Scientist: The target is a DUF192 domain-containing protein from Bacillaceae.

Target sequence: MENYHSLHIKSADTFTKRFIGLMFKPSIHNSGLLLSPCNSVHMFFMRFPIDVVFVDQVGKIILCIKELKPWRVSPIVKNSYYVLEMPCGSIDQFNLHEGKRIVIPKDRKDFFISIISENNKNHLRFL

Starting binder: DSFIRELQIPLAFFIEHHGIDRKEVEREFEEYLRRRNNGEELSDEERFEFMVAHLALELYKKFND

The two are predicted to dock like this:
């Protein structure tokens, strides 16, 4: 049985955008941030916790951190190239786990990504 | 000013843990400067990014004096 859930993911692919992240935002709703290149995240000045997923260059999930709280710093994750920041609950909702392969677009600056869960399988769909 | 000072420690920490490509940040800074010099009105978000790039370059200079 197919379920369709869509997150609008913005790209943070410059130094300043990666540092700023979601800093000072009041909330995150049906959206997220893809940081690249990135192997650690900070939660300085964050107002809410988030789900964080570390991904290598070929799309393999290395580490999932649920509900990373404000004013925390993640470990440095070896071989991580992408970090996906999402609303709390996203990791469970889309059944994301270490070792799972996902597809991340490499050629778009301001892009929309759909994370689609179907029959216990997770897929990123590009729209 | 105190807001800028509050950013310095987190930004220094970020640079220390992630490194900094000085030329990348210089390009970011120079692009914002070029847009402003050409009369473009930067958004609040872009002005914040511009400030962060400037502060990162200032911190880089202090570490490499």
């Amino acid at each position: 049985m197919e379920n369709y859930h869509s997150l609008h993911i913005k790209s943070a692919d410059t130094f300043t955008k990666r540092f700023i992240g979601l800093m000072f935002k009041p909330s995150i709703h049906n959206s997220g941030l893809l940081l690249s290149p990135c192997n650690s995240v900070h939660m300085f000045f964050m107002r809410f916790p988030i789900d964080v997923v570390f991904v290598d260059q070929v799309g393999k999930i290395i580490l999932c951190i649920k509900e990373l709280k404000p004013w925390r710093v993640s470990p440095i994750v070896k071989n991580s190239y992408y970090v996906l920041e999402m609303p709390c609950g996203s990791i469970d909702q889309f059944n994301l786990h270490e070792g799972k392969r996902i597809v991340i677009p490499k050629d778009r600056k301001d892009f929309f990504i759909s994370i689609i869960s179907e029959n216990n399988k997770n897929h990123l769909r590009f729209l | 000013d105190s807001f800028i000072r509050e950013l310095q420690i987190p930004l220094a920490f970020f640079i220390e843990h992630h490194g900094i490509d000085r030329k990348e940040v210089e390009r970011e800074f120079e692009e914002y400067l070029r847009r402003r010099n050409n009369g473009e009105e930067l958004s609040d978000e872009e002005r914040f990014e511009f400030m962060v790039a400037h502060l990162a370059l200032e911190l880089y200079k202090k570490f490499n004096d």

Every structure and outcome here is a computed prediction, with no binding measurements behind it.

What would you expect from His17Asn + Tyr32Gln + Ala53Phe in the binder? His17 has no steady contact, while Tyr32 and Ala53 graze target Lys17 and Thr16, respectively.

Colleague: Expect much weaker binding, with no reliable pose. Phenylalanine may be too bulky beside Thr16, though the other mutations could contribute.

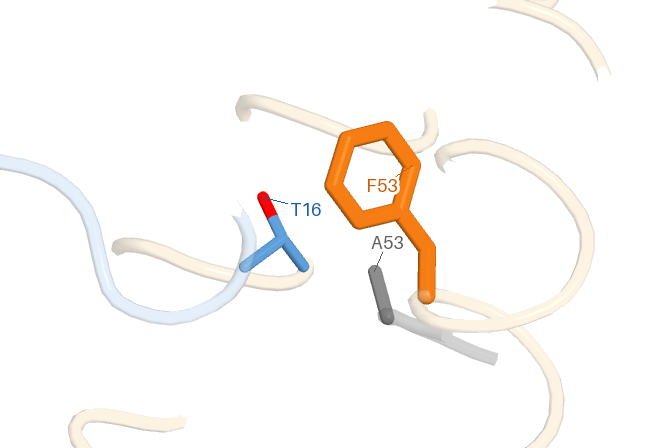
Ala53Phe near target Thr16, with the old side chain gray, the new one orange and the target's residues blue. The close-ups each come from a single predicted structure, whose polar contacts are dashed; some don't hold up in repeat predictions, and the text doesn't count them.

Scientist: Glu6Met + Leu7Tyr + Ala53Asn: keep or toss? Glu6 brushes target Phe45, Leu7 rests against it, and Ala53 grazes Thr16.

Colleague: Toss; predicted binding worsens. Met6 and Tyr7 meet target Phe45, Tyr7 also reaches Met23 and Phe24, and Asn53 hydrogen-bonds to Thr16. But binder Phe3 loses target Phe24, so the gains may displace existing packing.

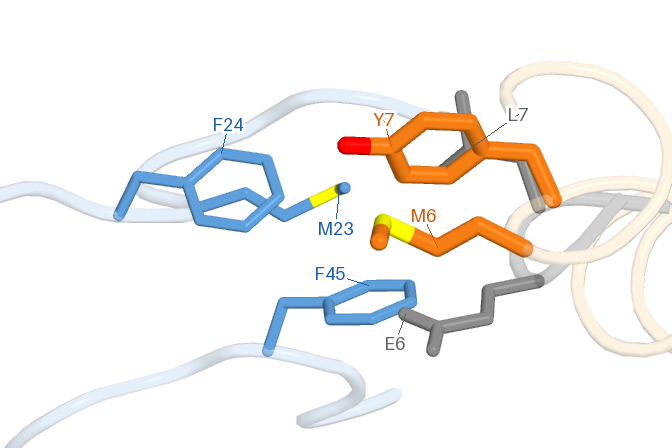
Leu7Tyr + Glu6Met with target Met23, Phe24 and Phe45.

Scientist: Would Ile20Val + Glu28Ile + Glu49Gln disrupt binding? Binder Ile20 touches target Phe15. Glu28 hydrogen-bonds to Thr16 and the backbone of Phe15 and Thr16, and Glu49 forms a salt bridge with target Lys17.

Colleague: Yes, severely, in the prediction. Val20 keeps its contact, but the salt bridge goes, and Ile28 cannot hydrogen-bond. Glutamate can cap exposed backbone NH groups at the start of the target's helix, which is probably the important loss.

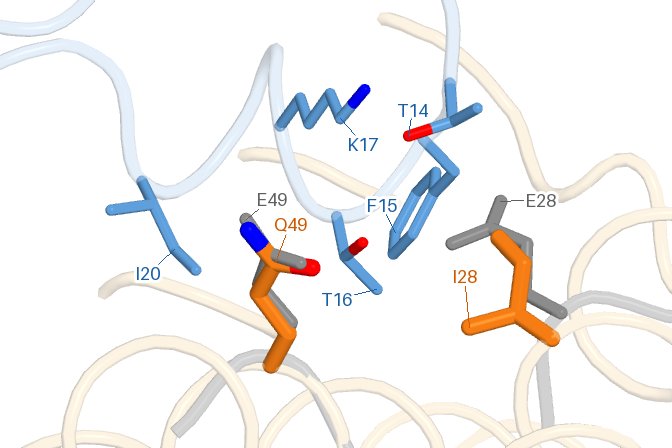
Glu28Ile + Glu49Gln with target Thr14, Phe15, Thr16, Lys17 and Ile20.

Scientist: Is Phe14Leu + Phe48Met + Ala53Val deleterious? Phe14 sits among target Phe15, Arg18, Phe19 and His42; Phe48 covers target Ile20, Met23 and Phe24; Ala53 skims Thr16.

Colleague: Yes, it is predicted to be. Val53 rests on Thr16, but Leu14 loses Phe15 and Arg18, and Met48 retains only target Ile20. The aromatic rings seem to cover these surfaces better.

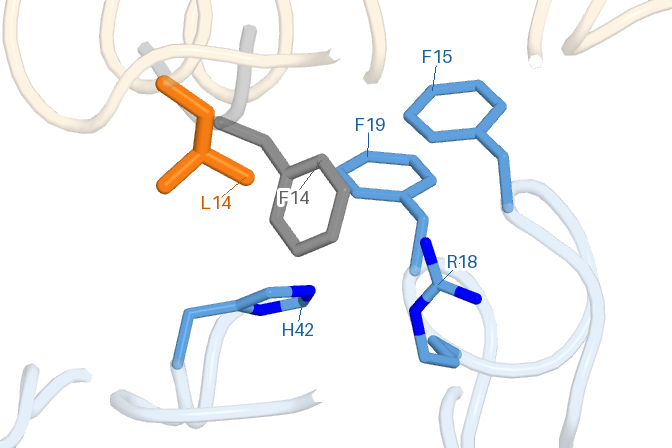
Phe14Leu with target Phe15, Arg18, Phe19 and His42.

Scientist: Would you expect Glu28Leu + Tyr32Asn + Ala53Tyr to loosen the hold? Glu28 caps the target helix, and the others lightly touch its Lys17 and Thr16.

Colleague: Yes, greatly, and no dependable pose emerges. Leucine cannot supply the cap, and tyrosine may crowd Thr16.

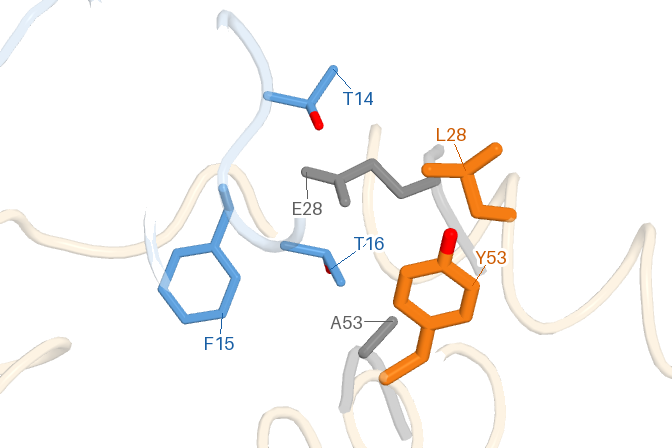
Glu28Leu + Ala53Tyr with target Thr14, Phe15 and Thr16.

Scientist: What about Glu6Arg + Leu7Ala + Glu49Pro + Val52Glu? The first two border target Phe45, Glu49 pairs with target Lys17, and Val52 nestles against target Thr16, Phe19 and Ile20.

Colleague: Expect far weaker binding, without a credible pose. Glu52 would put charge into a greasy patch, and proline could distort the binder's third helix. The starting design remains the template.

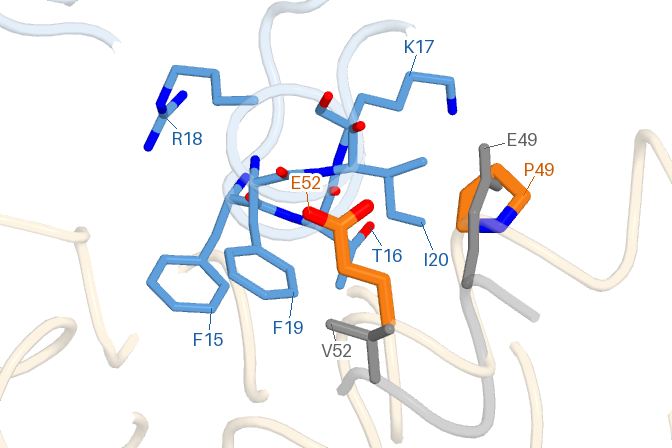
Val52Glu + Glu49Pro, laid onto the template's pose, with target residues Phe15 through Ile20.

Scientist: His17Lys + Tyr60Phe: keep or toss? Neither old residue has a steady target contact.

Colleague: Keep; predicted binding improves, making this the template. Binder Lys17 hydrogen-bonds to target Ser40 and the Ser74 backbone, and lies against Ile76. Phe60 still has no steady contact, so lysine's reach is the likelier explanation, though it isn't tested alone.

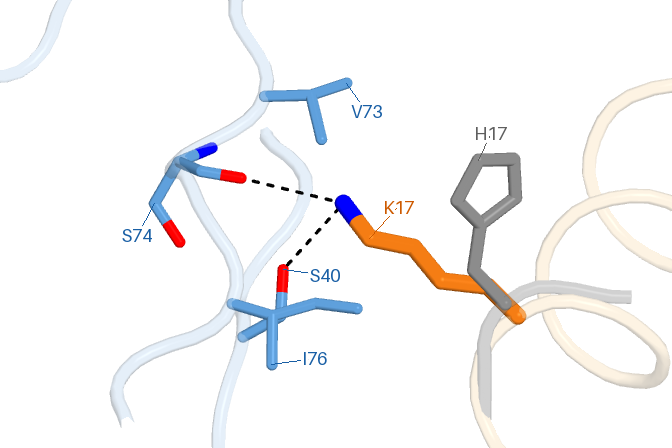
His17Lys with target Ser40, Val73, Ser74 and Ile76.

Scientist: Would Glu6Ile + Phe13Ile + His18Asn disrupt binding? Glu6 brushes target Phe45, Phe13 touches Phe44 and Val73, and His18 leans on Ser40.

Colleague: No, it greatly enhances predicted binding and becomes the template. Ile6 settles on Phe45, Ile13 keeps both partners, and Asn18 hydrogen-bonds to the backbone of target Asn39 and Ser40. Binder Lys17 trades its Ser40 hydrogen bond for packing on Ser40 and Val73. Nonpolar contact at one end of the helix and an amide matching the target loop at the other may both help.

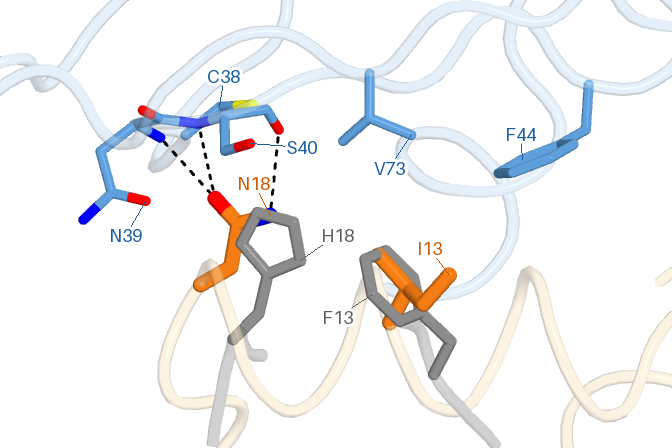
His18Asn + Phe13Ile with target Cys38, Asn39, Ser40, Phe44 and Val73.

Scientist: Is Phe14Ile + Ile15Val + Glu45Gln + Glu49Asp deleterious? Binder Phe14 and Ile15 both touch target Phe15, while Glu45 grazes target Lys17 and Glu49 pairs with it.

Colleague: Yes, strongly so in the prediction, which finds no reliable pose. Smaller side chains at 14 and 15 may leave target Phe15 poorly covered.

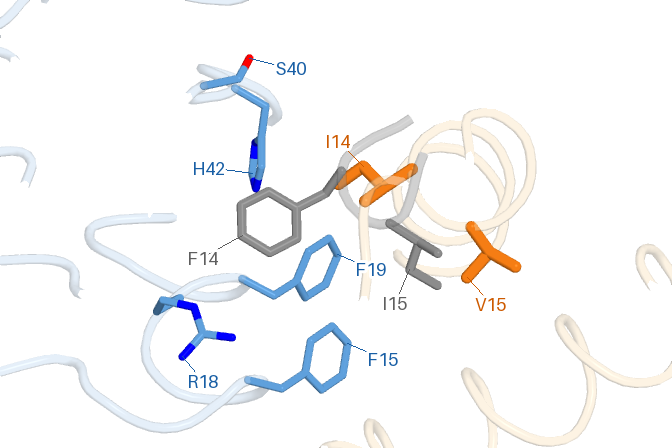
Phe14Ile + Ile15Val with target Phe15, Arg18, Phe19, Ser40 and His42.

Scientist: Would Phe14Val + Lys17Glu + Glu28Trp + Ala56Ile loosen the hold? Phe14 and Ala56 touch target Phe15, binder Lys17 spans Ser40, Val73 and Ile76, and Glu28 provides the cap.

Colleague: Yes, the predicted hold loosens drastically, leaving the pose uncertain. Losing the ring, reversing a charge and replacing the cap could each be responsible.

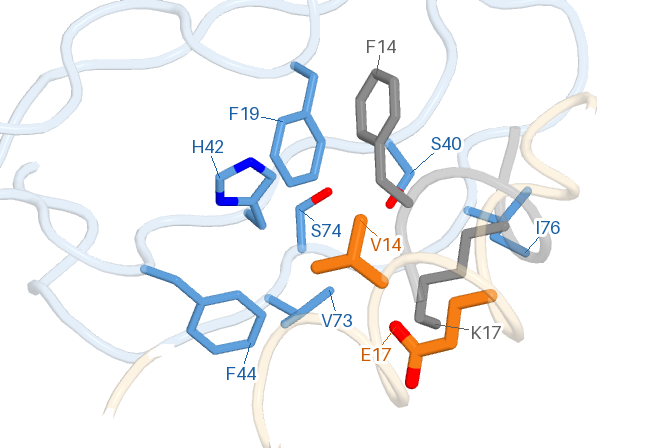
Phe14Val + Lys17Glu with target Phe19, Ser40, His42, Phe44, Val73, Ser74 and Ile76.

Scientist: What would you expect from Asp1Ser + Pro10Ala + Leu11Ile + Glu49Arg? Asp1 has no steady partner. Pro10 touches target Phe19 and Phe44, Leu11 touches Phe15 and Phe19, and Glu49 has its salt bridge.

Colleague: Expect stronger binding; this becomes the template. Ala10 keeps both partners, Ile11 keeps only Phe19, and Arg49 lies along target Thr16, Lys17 and Ile20 despite the like charge. Binder Phe3 gains target Phe45, and Val52 gains Phe15. The contacts don't clearly explain the improvement, though removing proline may steady the first helix. The salt bridge appears dispensable.

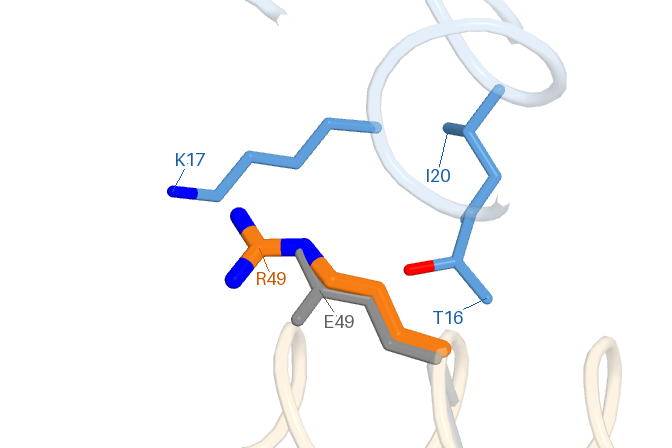
Glu49Arg with target Thr16, Lys17 and Ile20.

Scientist: Leu7Gln + Phe14Asp: keep or toss? Leu7 touches target Phe19 and Phe45, and Phe14 sits among Phe15, Arg18, Phe19 and His42.

Colleague: Toss; predicted binding worsens. Gln7 retains only Phe45, Asp14 only Phe19, and binder Ile15 loses target Phe15. Polar groups probably suit this aromatic surface poorly, and aspartate forms no salt bridge with Arg18.

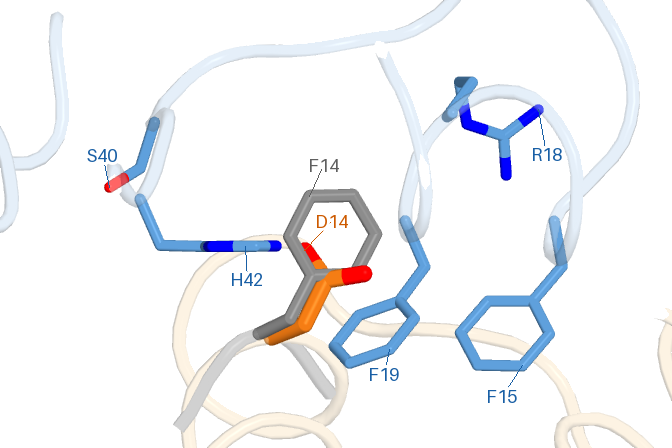
Phe14Asp with target Phe15, Arg18, Phe19, Ser40 and His42.

Scientist: Would Phe3Tyr + Ala10Glu + Val25Ala + Glu28Asp disrupt binding? Phe3 touches target Phe24 and Phe45, Ala10 touches Phe19 and Phe44, and Val25 touches Phe15. Glu28 forms the cap and now also hydrogen-bonds to Thr14.

Colleague: Yes, predicted binding is badly disrupted, with no trustworthy pose. Aspartate may be too short for the cap, and Glu10 would push charge between aromatic rings.

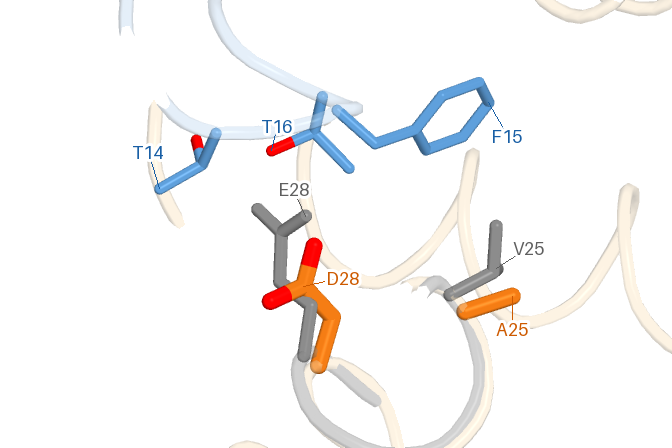
Glu28Asp + Val25Ala, laid onto the template's pose, with target Thr14, Phe15 and Thr16.

Scientist: Is Ile11Trp + Arg49His + Ala56Asp deleterious? Ile11 touches target Phe19, Arg49 lies along target Thr16, Lys17 and Ile20, and Ala56 touches Phe15.

Colleague: Yes, very, according to the prediction. Trp11 adds target Phe15 and His49 keeps the same partners, but Asp56 and binder Val52 both lose Phe15. Charge beside that ring, or tryptophan's bulk, may upset the fit.

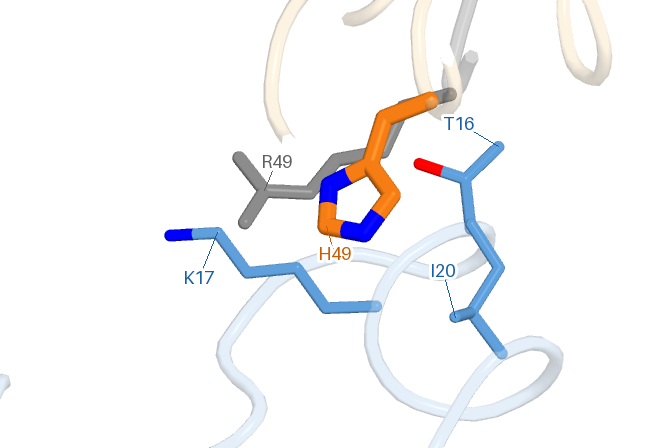
Arg49His with target Thr16, Lys17 and Ile20.

Scientist: Would Asn18Ala + Glu24Leu + Glu28Gln loosen the hold? Asn18 hydrogen-bonds to the target's loop backbone, Glu24 pairs with target Arg18, and Glu28 caps the helix.

Colleague: Yes, sharply in the prediction, and no convincing pose remains. Alanine and leucine cannot make those polar links, and neutral glutamine is probably a poorer cap.

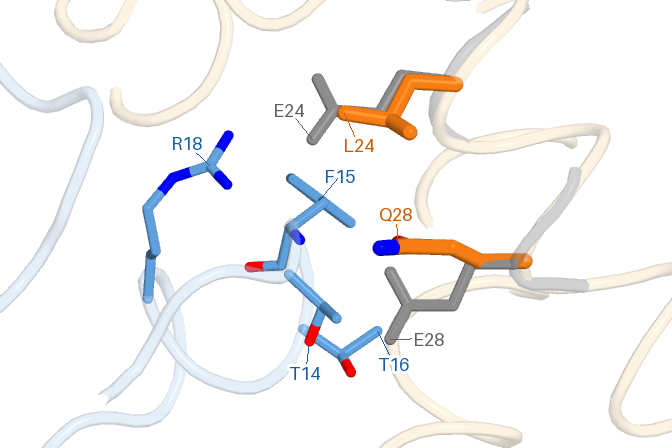
Glu28Gln + Glu24Leu, laid onto the template's pose, with target Thr14, Phe15, Thr16 and Arg18.

Scientist: What would you expect from Phe14Tyr + Ile20Val + Glu24Lys? Phe14 sits in its usual pocket, binder Ile20 touches target Phe15, and Glu24 pairs with Arg18.

Colleague: Expect weaker binding. Tyr14 hydrogen-bonds to Arg18 but loses His42, Val20 keeps Phe15, and Lys24 has no steady partner. The new hydrogen bond apparently cannot offset the lost salt bridge and packing.

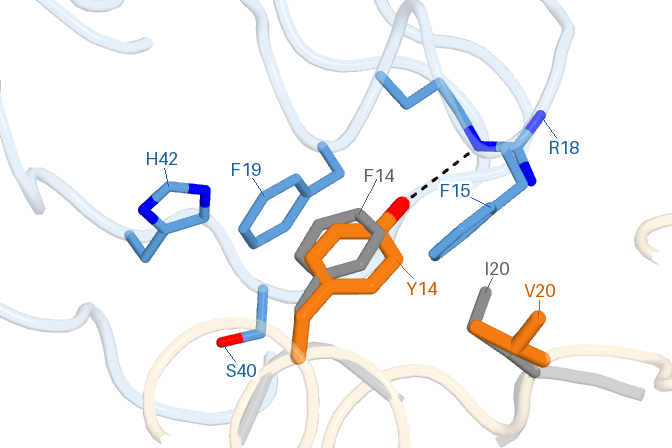
Phe14Tyr + Ile20Val with target Phe15, Arg18, Phe19, Ser40 and His42.

Scientist: Which design is best overall?

Colleague: The template carrying Asp1Ser + Glu6Ile + Pro10Ala + Leu11Ile + Phe13Ile + His17Lys + His18Asn + Glu49Arg + Tyr60Phe. Its predicted binding is far better than the starting design's, with a confidently modelled interface.

Final binder: SSFIRILQIAIAIFIEKNGIDRKEVEREFEEYLRRRNNGEELSDEERFRFMVAHLALELFKKFND

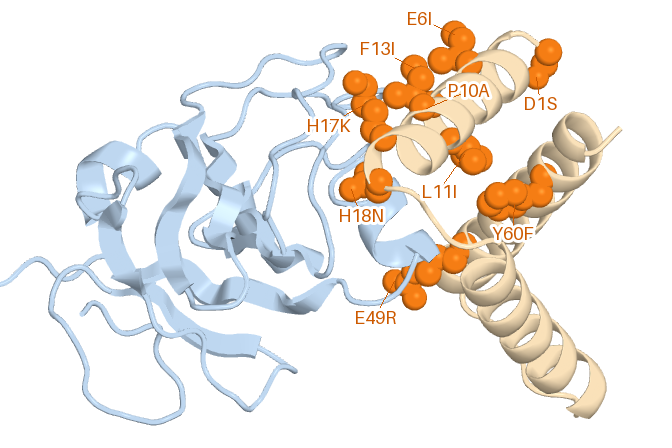
The final complex, with the target pale blue, the binder pale orange and side chains that differ from the start as orange spheres.

Scientist: So what does this target want from a binder?

Colleague: The predictions favor nonpolar cover for its exposed phenylalanines. Binder Phe14, Ile15, Ile20, Val25, Val52 and Ala56 surround target Phe15. Binder Phe3, Ile6, Leu7, Ala10, Ile11, Ile13 and Phe48 spread across target Phe19, Phe24, Phe44 and Phe45.

Around that core, they favor well-placed polar groups: Glu28 capping the target helix, Glu24 opposite Arg18, Asn18 against the Asn39 and Ser40 backbone, and a long lysine at 17 reaching Val73 and Ile76. Position 49 tolerates either charge.

Mutations always come in groups here, so individual blame is uncertain. Still, the predictions argue against replacing Phe14 or Glu28, even conservatively, against enlarging Ala53, and against putting charge into the nonpolar core at 10, 52 or 56.